# Reshaping a helical minibinder against MutT

Our target is the mutator protein MutT from Negativicutes. The site we are looking at is made mostly of strands and loops near its N-terminus, where hydrophobic side chains lie among charged ones.

Here is the target: MEFWDIYDSEKRVTGRKMLRNDWHMKPGDYHLTVLALIRDAAGRILITQRKADKEWAPLKWEIPGGGVRAGETSEQAVLREVAEETGLRFAPEQGRCIHTYRSDSPAEQNNYFVDIYEFRGDFTKEDVKIQEDEVESFRLATPQEVRALGEADDFLHYKRLAHVLPEEEA

And here is the starting design, a 67-residue minibinder: SREAYERMLQRQLRRAERYERELIEELARMRRRGDNSEDGRRDIRDLEEILRQTREYIREIREELAQ

Folding the sequences together gives this model.
Amino acid sequence: MEFWDIYDSEKRVTGRKMLRNDWHMKPGDYHLTVLALIRDAAGRILITQRKADKEWAPLKWEIPGGGVRAGETSEQAVLREVAEETGLRFAPEQGRCIHTYRSDSPAEQNNYFVDIYEFRGDFTKEDVKIQEDEVESFRLATPQEVRALGEADDFLHYKRLAHVLPEEEA
Amino acid sequence: SREAYERMLQRQLRRAERYERELIEELARMRRRGDNSEDGRRDIRDLEEILRQTREYIREIREELAQ
Repeated sequence: MEFWDIYDSEKRVTGRKMLRNDWHMKPGDYHLTVLALIRDAAGRILITQRKADKEWAPLKWEIPGGGVRAGETSEQAVLREVAEETGLRFAPEQGRCIHTYRSDSPAEQNNYFVDIYEFRGDFTKEDVKIQEDEVESFRLATPQEVRALGEADDFLHYKRLAHVLPEEEA
Repeated sequence: SREAYERMLQRQLRRAERYERELIEELARMRRRGDNSEDGRRDIRDLEEILRQTREYIREIREELAQ
């Protein structure tokens, strides 16, 4: 059973909890999600494709991430999600939170903060251990390839990610 | 409009009432399993609090609809 902490509008823990994916949130209550912008030595970004059978956003591309569990820090959660979803293990100092935003969807009863972390490491496609039964495919994409996917409406939450996409390195 | 607002509240009420039933059922399952570990006891307490909060929310929606 997975519980999430509830945060207030100023991103402070309230002491209350919710169940994972509980879309019955009161106005002013928020959960926290983390995303990982994982870059290899060449500056390419690890992206995964959602399964075709997903109810929400099938076949769209995204960066790894997930919900912050009750009692977890944002940093602990992103390290856990990266390891679980990609098999890559980073030390905490290899990652940093580069952007935070808030999404308010009161009609959907789903309000949340998102912390985006950037990681850099020397890894290859062969080092990535994707759970094949959870994702359709993965790739190491240049920032320009990610932009192309986003402009084609093939990248989940692209408008938010676009703020922090690295420029192509020479 | 007032009619659209009331339809939204009715939808939210039905969702909250369904959720309440699911929480009651889950609590019953957890209690029957008899997990006396610290984690098991904590999970029961957390679900009990969520159920209390859900019942309060249901009451609030019903009061708003009665205006």

Every structure, and every gain, loss or tie in binding, is a computational estimate rather than a measurement.

The binder meets the site with two helices. On the first, Tyr19 lies against target Leu19, Asp22 and His24. On the second, Leu47 and Ile50 cover the patch around target Phe3, while Tyr57 reaches target Lys26. At each step we mutate the best design so far, which we call the reference, and compare the result with it.

## Step 1: Tyr19Arg/Ile50Gln

The binder with Tyr19Arg/Ile50Gln is predicted to underperform the reference by a wide margin. In the reference, Tyr19 hydrogen-bonds to target Asp22, and Ile50 rests on target Phe3, Lys17 and Met18. The variant cannot be placed reliably. A polar glutamine may suit that greasy patch poorly, but we cannot separate the two mutations.

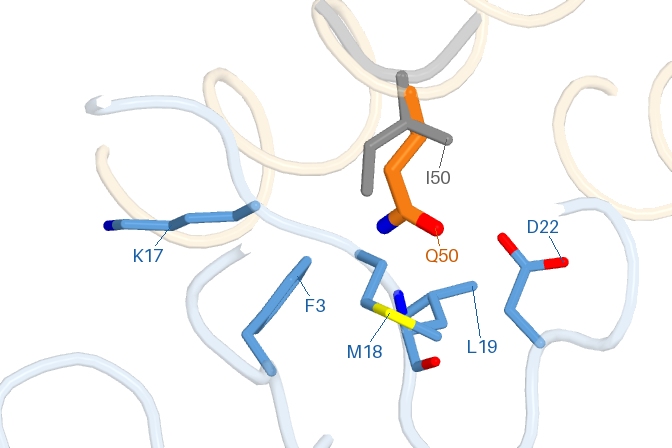
Ile50Gln laid onto the reference pose near target Phe3, Lys17 and Met18, with the old side chain in gray, the new one in orange and target residues in blue. These views use one predicted model apiece and draw its polar contacts as dashes; some don't hold up in repeat predictions, and the text doesn't count them.

## Step 2: Leu47Tyr/Gln53Glu/Glu60Asp

In the calculations, Leu47Tyr/Gln53Glu/Glu60Asp appears to compromise binding severely. Along the second helix, Leu47 normally nestles among target Met1, Phe3 and Leu19, Gln53 meets target Arg16, and Glu60 grazes target Lys26. No trustworthy complex emerges, so crowding by the larger tyrosine is only a suspicion.

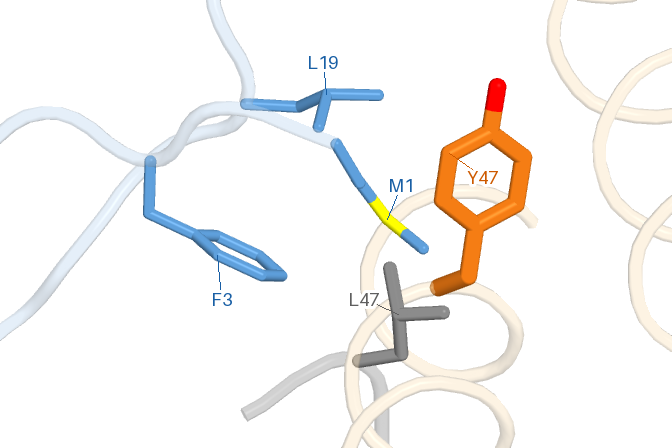
Leu47Tyr beside target Met1, Phe3 and Leu19.

## Step 3: Tyr19Glu/Leu47Val/Ile50Val

We evaluate Tyr19Glu/Leu47Val/Ile50Val for binding, and the computed call is unfavorable. The new geometry is uncertain, but chemistry suggests two costs. The valines offer less hydrophobic surface to target Phe3, and the glutamate puts a negative charge where tyrosine bonds to the acidic target Asp22.

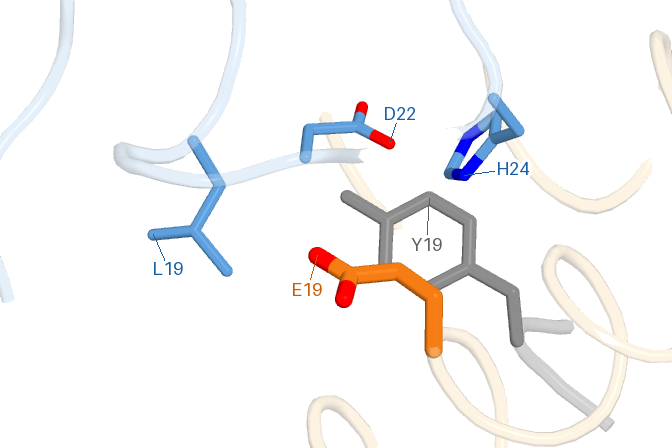
Tyr19Glu with target Leu19, Asp22 and His24.

## Step 4: Gln12Ser/Leu23Asn

When Gln12Ser/Leu23Asn is introduced, the complex is predicted to be weaker. Both positions are on the first helix, where Gln12 leans on target Gln109 and Leu23 only brushes target Leu19. Serine shortens one side chain and asparagine makes the other polar, but this step yields no dependable structure and cannot tell us which matters.

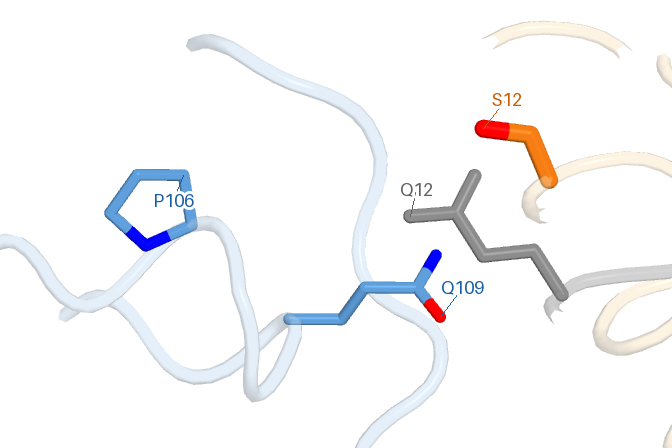
Gln12Ser near target Pro106 and Gln109.

## Step 5: Asp46Glu/Ile50Tyr

What Asp46Glu/Ile50Tyr does to predicted binding is weaken it. In the reference, Asp46 forms a salt bridge with target Lys17 and, like Ile50, touches target Phe3. Glutamate keeps the charge, yet both replacements are larger and may fit this corner badly. Their new contacts remain unresolved.

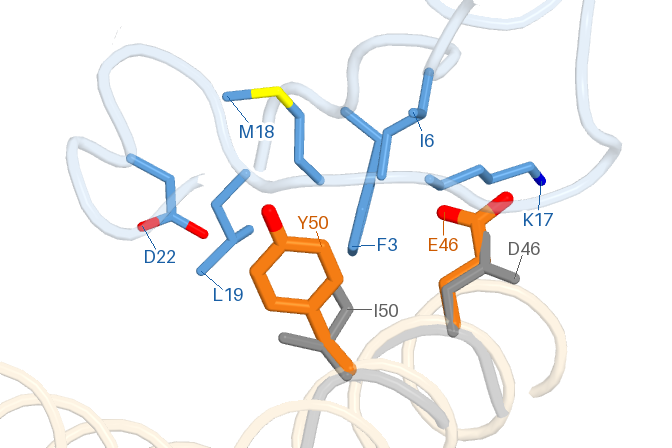
Ile50Tyr and Asp46Glu laid onto the reference pose around target Phe3, Lys17 and Met18.

## Step 6: Leu23Asn

The binder with Leu23Asn alone is expected to underperform the reference, so this mutation could account for the loss in step 4. The faint contact between Leu23 and target Leu19 hardly explains it, and the variant finds no convincing placement. Perhaps asparagine, a poor helix former, unsettles the binder itself.

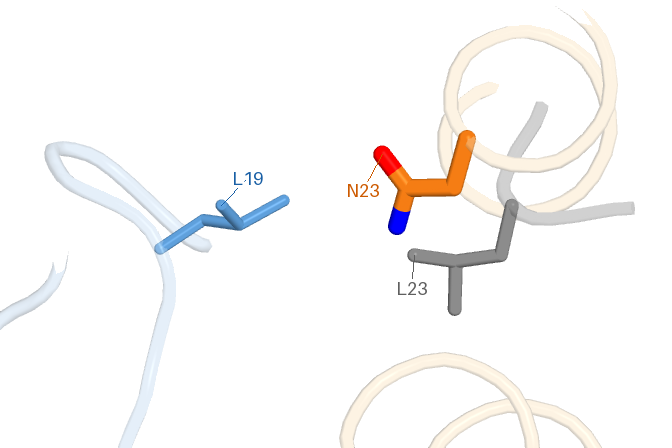
Leu23Asn next to target Leu19.

## Step 7: Tyr19Asp/Arg42Trp/Glu60Asp

By our estimates, Tyr19Asp/Arg42Trp/Glu60Asp appears to be roughly neutral. Asp19 keeps contact with target Leu19 but gives up Asp22 and His24, and Asp60 has no stable partner. On the second helix, Trp42 replaces a positive charge close to target Lys17 with a ring that lies against that lysine and target Phe3.

The binder also shifts, bringing its Glu22 and Leu23 onto target Met1 and taking its Leu47 off target Leu19. Gains and losses may cancel, and the starting design remains our reference.

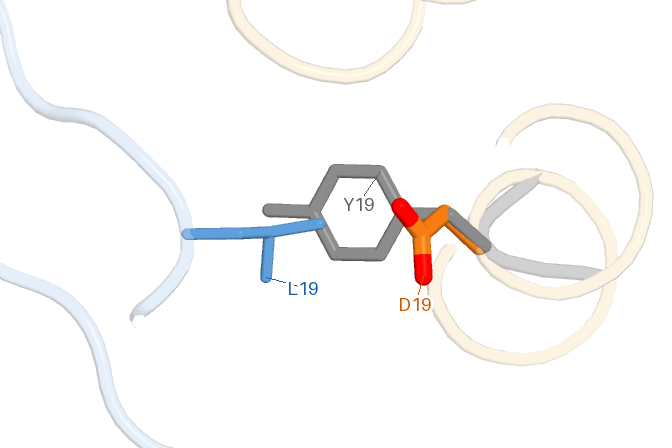
Tyr19Asp near target Leu19, with the old binder laid onto the new pose.

## Step 8: Tyr19Leu/Tyr57Trp

Our calculations indicate that Tyr19Leu/Tyr57Trp disfavors complex formation. Both tyrosines make hydrogen bonds in the reference, Tyr19 to target Asp22 and Tyr57 to target Gln109. Leucine's side chain cannot make such a bond, and tryptophan has a different geometry. With no reliable complex, either could be responsible.

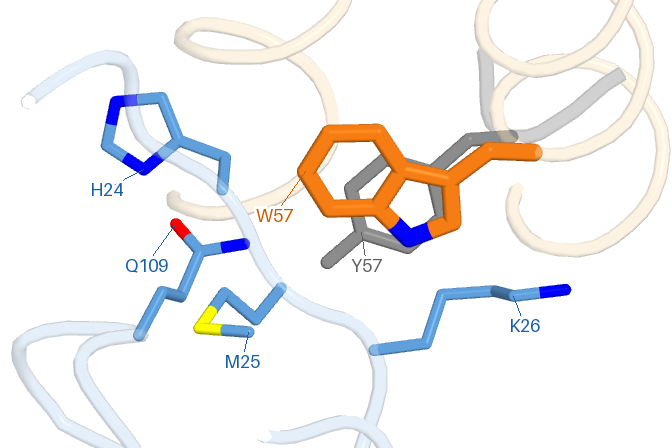
Tyr57Trp among target His24, Met25, Lys26 and Gln109.

## Step 9: Gln53Asp

When Gln53Asp is introduced, the modelled complex is tighter. This second-helix position touches target Arg16 both before and after, but now offers a negative charge to the positive arginine, a plausible source of the gain. Elsewhere, binder Met30 and Asp43 pick up target Met1, with Asp43 hydrogen-bonding to its backbone. We carry Asp53 forward in a new reference.

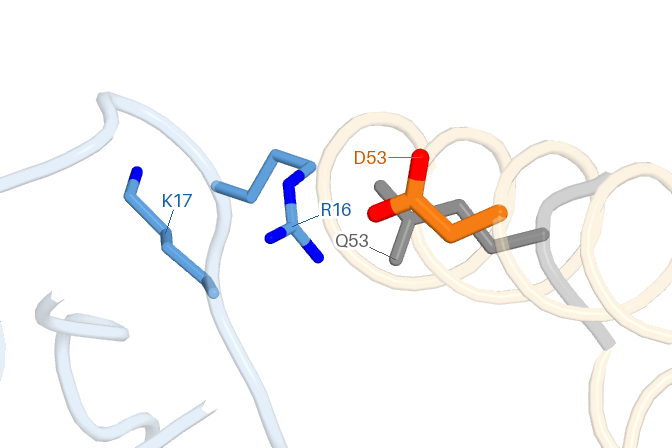
Gln53Asp beside target Arg16 and Lys17.

## Step 10: Tyr19Glu/Asp43Pro

What Tyr19Glu/Asp43Pro does to computed binding is weaken it sharply. In the reference, Tyr19 bonds to target Asp22, while Asp43 holds target Met1 and Phe3. The variant has no well-defined position. Glutamate may be repelled by target Asp22, and proline, lacking a backbone amide hydrogen, may distort the second helix.

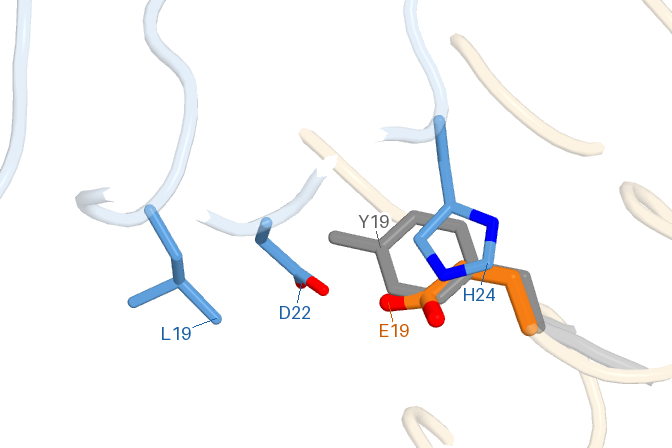
Tyr19Glu laid onto the reference pose near target Leu19, Asp22 and His24.

## Step 11: Asp46Glu/Leu47Trp/Ile50Phe

The binder with Asp46Glu/Leu47Trp/Ile50Phe is predicted to fall far short of the reference. The original residues together cover target Phe3, Lys17, Met18 and Leu19, and we get no credible arrangement for their replacements. All three grow, which suggests that added hydrophobic bulk is no substitute for fit.

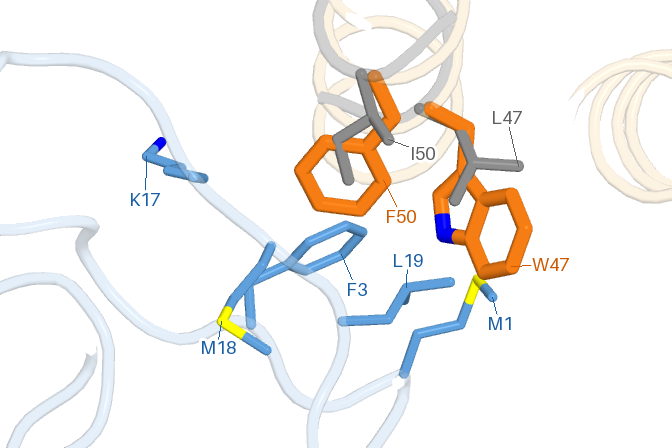
Ile50Phe and Leu47Trp laid onto the reference pose against target Met1, Phe3, Lys17, Met18 and Leu19.

## Step 12: Arg15Ser/Tyr57Met

In the calculations, Arg15Ser/Tyr57Met appears to boost binding. On the first helix, Arg15 hydrogen-bonds to target Gln109 and the backbone of target Trp23, whereas the small serine bonds to target His24, using its backbone too. Methionine at position 57 keeps target Lys26 and trades Pro27 for His24.

Binder Met8 and Gln12 also gain target Ala107 and Gln109, respectively, while Met30 and Asp43 release target Met1. A closer fit around the histidine may be the benefit, though the credit belongs to the pair. Both mutations join the reference.

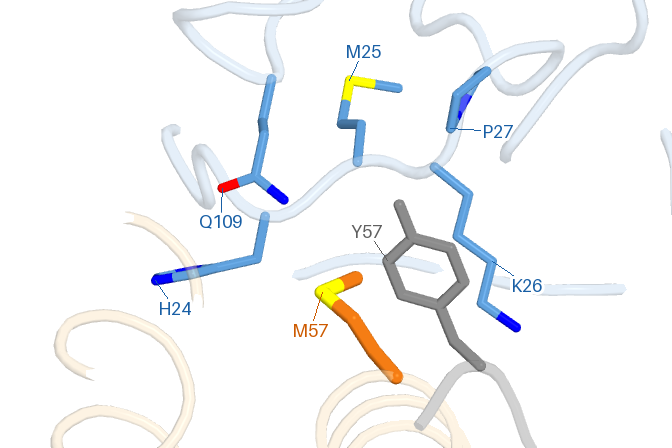
Tyr57Met with target His24, Met25, Lys26 and Pro27.

## Step 13: Glu56Pro

We evaluate Glu56Pro, and the predicted effect on binding is strongly unfavorable. Glu56 only skims target Lys26, and proline makes no lasting contact. Yet binder Asp53 loses a salt bridge with target Arg16, and Tyr19 loses its hydrogen bond to target Asp22. A proline within the second helix probably disturbs the scaffold that positions them.

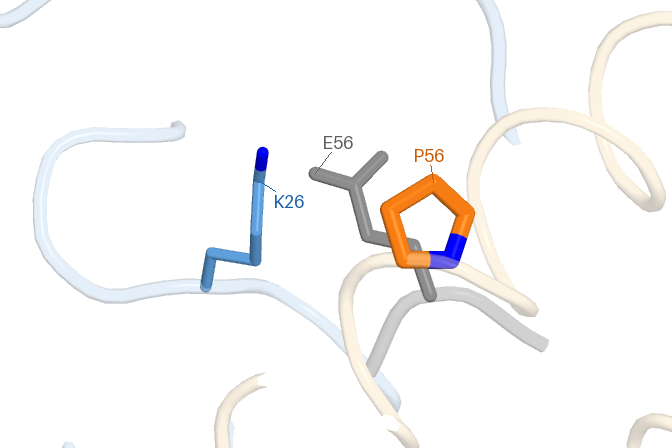
Glu56Pro near target Lys26.

## Step 14: Gln12Trp/Leu47Ala

Our calculations indicate that Gln12Trp/Leu47Ala heavily disfavors complex formation. In the reference, Gln12 touches target Gln109, and Leu47 fills the space by target Met1, Phe3 and Leu19. Alanine could leave a hollow, and tryptophan could be too bulky, but the variant's placement is too uncertain to say.

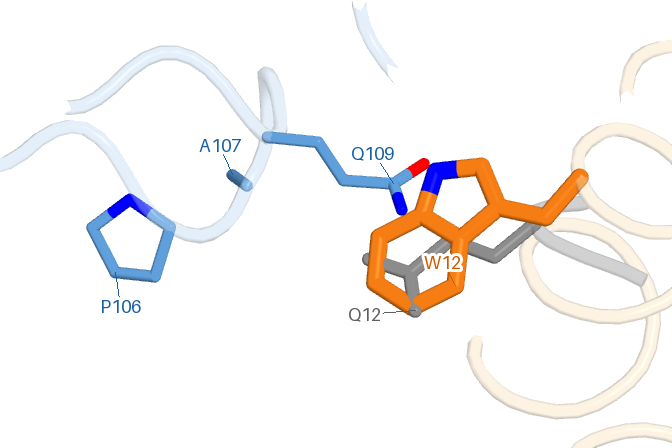
Gln12Trp near target Pro106, Ala107 and Gln109.

## Step 15: Tyr19Lys/Met57Trp

When Tyr19Lys/Met57Trp is introduced, the complex is predicted to be much tighter. Lys19 still lies against target Asp22 and His24, but turns the hydrogen bond with Asp22 into a salt bridge. Trp57 keeps methionine's contacts with target His24 and Lys26, and its broad ring adds Met25 and Pro27.

Around them, binder Gln12 moves from target Gln109 to Pro27, Ser15 swaps its backbone bond to target His24 for a bond to Gln109, and Met30 regains target Met1. Both mutations plausibly contribute, and we keep both. Notice that Trp57 also belongs to the losing pair of step 8, so its company seems to matter.

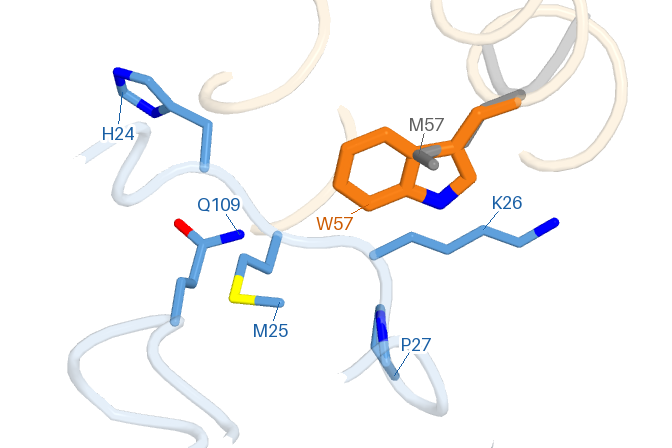
Met57Trp along target His24, Met25, Lys26 and Pro27, with the old binder laid onto the new pose.

## Step 16: Arg18Met/Lys19His/Ile50Leu

What Arg18Met/Lys19His/Ile50Leu does to modelled binding is weaken it. Position 18 makes only glancing contact with target His24 either way. His19 offers target Asp22 a hydrogen bond in place of the salt bridge, and Leu50 meets target Leu19 instead of Phe3, Lys17 and Met18. Binder Glu22 gains a bond to target His24 but approaches the like-charged Asp22. Any of these exchanges could be costly, and the reference stands.

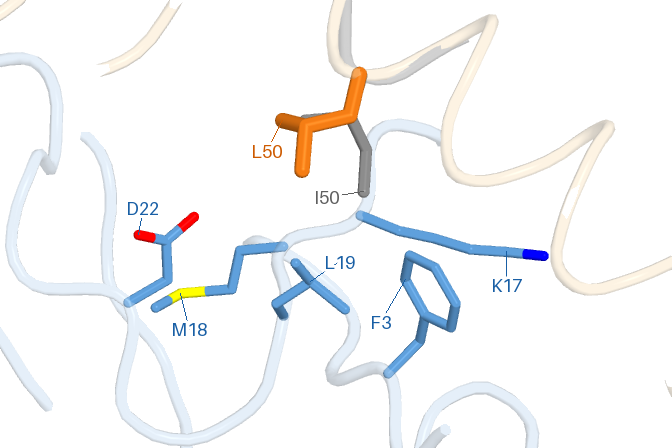
Ile50Leu among target Phe3, Lys17, Met18 and Leu19.

## Step 17: Gln12Tyr/Glu26Met/Asp46Thr

The binder with Gln12Tyr/Glu26Met/Asp46Thr is predicted to outbind the reference. Tyr12 spans target Pro27 and Gln109, where glutamine reaches only Pro27. Further along the first helix, Met26 keeps glutamate's contact with target Met1 and adds Leu19, a sensible match for a hydrophobic side chain. Thr46 stays on target Phe3 and Lys17 but forfeits the salt bridge. Better packing may outweigh that loss, and all three are kept together.

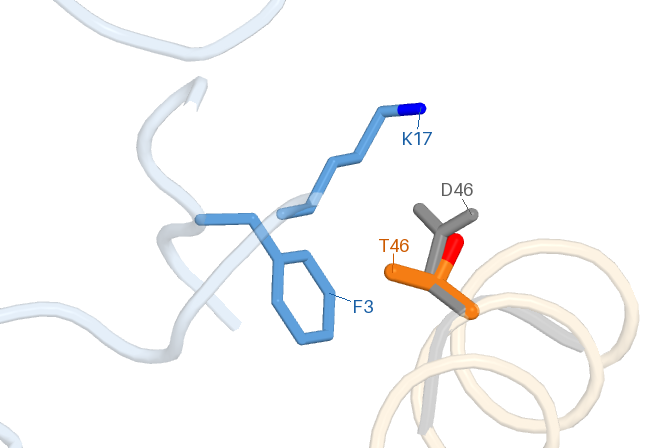
Asp46Thr against target Phe3 and Lys17.

## The resulting design

The design from step 17 is the best overall, with far better predicted binding than the start and a confidently modelled interface. It carries Gln12Tyr/Arg15Ser/Tyr19Lys/Glu26Met/Asp46Thr/Gln53Asp/Tyr57Trp.

Here is its sequence: SREAYERMLQRYLRSAERKERELIEMLARMRRRGDNSEDGRRDIRTLEEILRDTREWIREIREELAQ

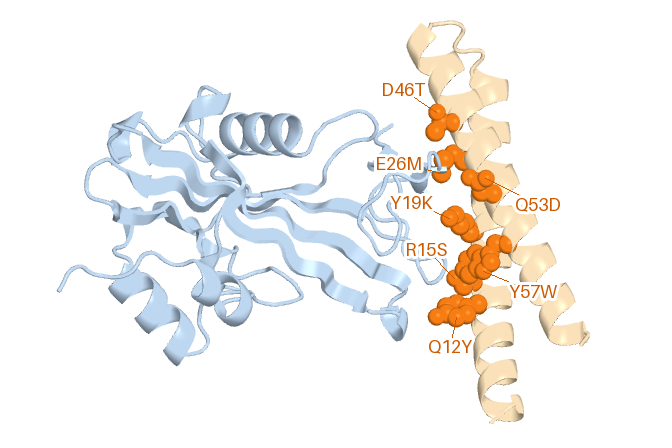
The whole final complex, with the target in pale blue, the binder in pale orange and side chains that differ from the start as orange spheres.

## What this target wants from a binder

First, the predictions favor well-fitted hydrophobic cover for target Met1, Phe3, Met18 and Leu19. Binder Leu47 and Ile50 form its center, with Met26, Met30 and Thr46 around it and Asp43 bonding to the backbone of target Met1. Every variant that changes position 47 or 50 fares worse, although always with other mutations present.

Second, they favor complementary charges: binder Asp53 by target Arg16, Lys19 by target Asp22, and Glu60 by target Lys26. Only Asp53 is shown to help on its own. Charge is no guarantee, since the variants containing Arg19 or Glu53 both lose.

Third, they favor a close fit to the target loop from His24 to Pro27 and to nearby Gln109, with a small hydrogen-bonding serine at binder position 15 and aromatic rings at 12 and 57.

What they advise against is proline within the second helix, asparagine in place of binder Leu23, and enlarging, shrinking or adding polarity to binder positions 47 and 50. Even a residue that scarcely meets the target may be holding the interface in place.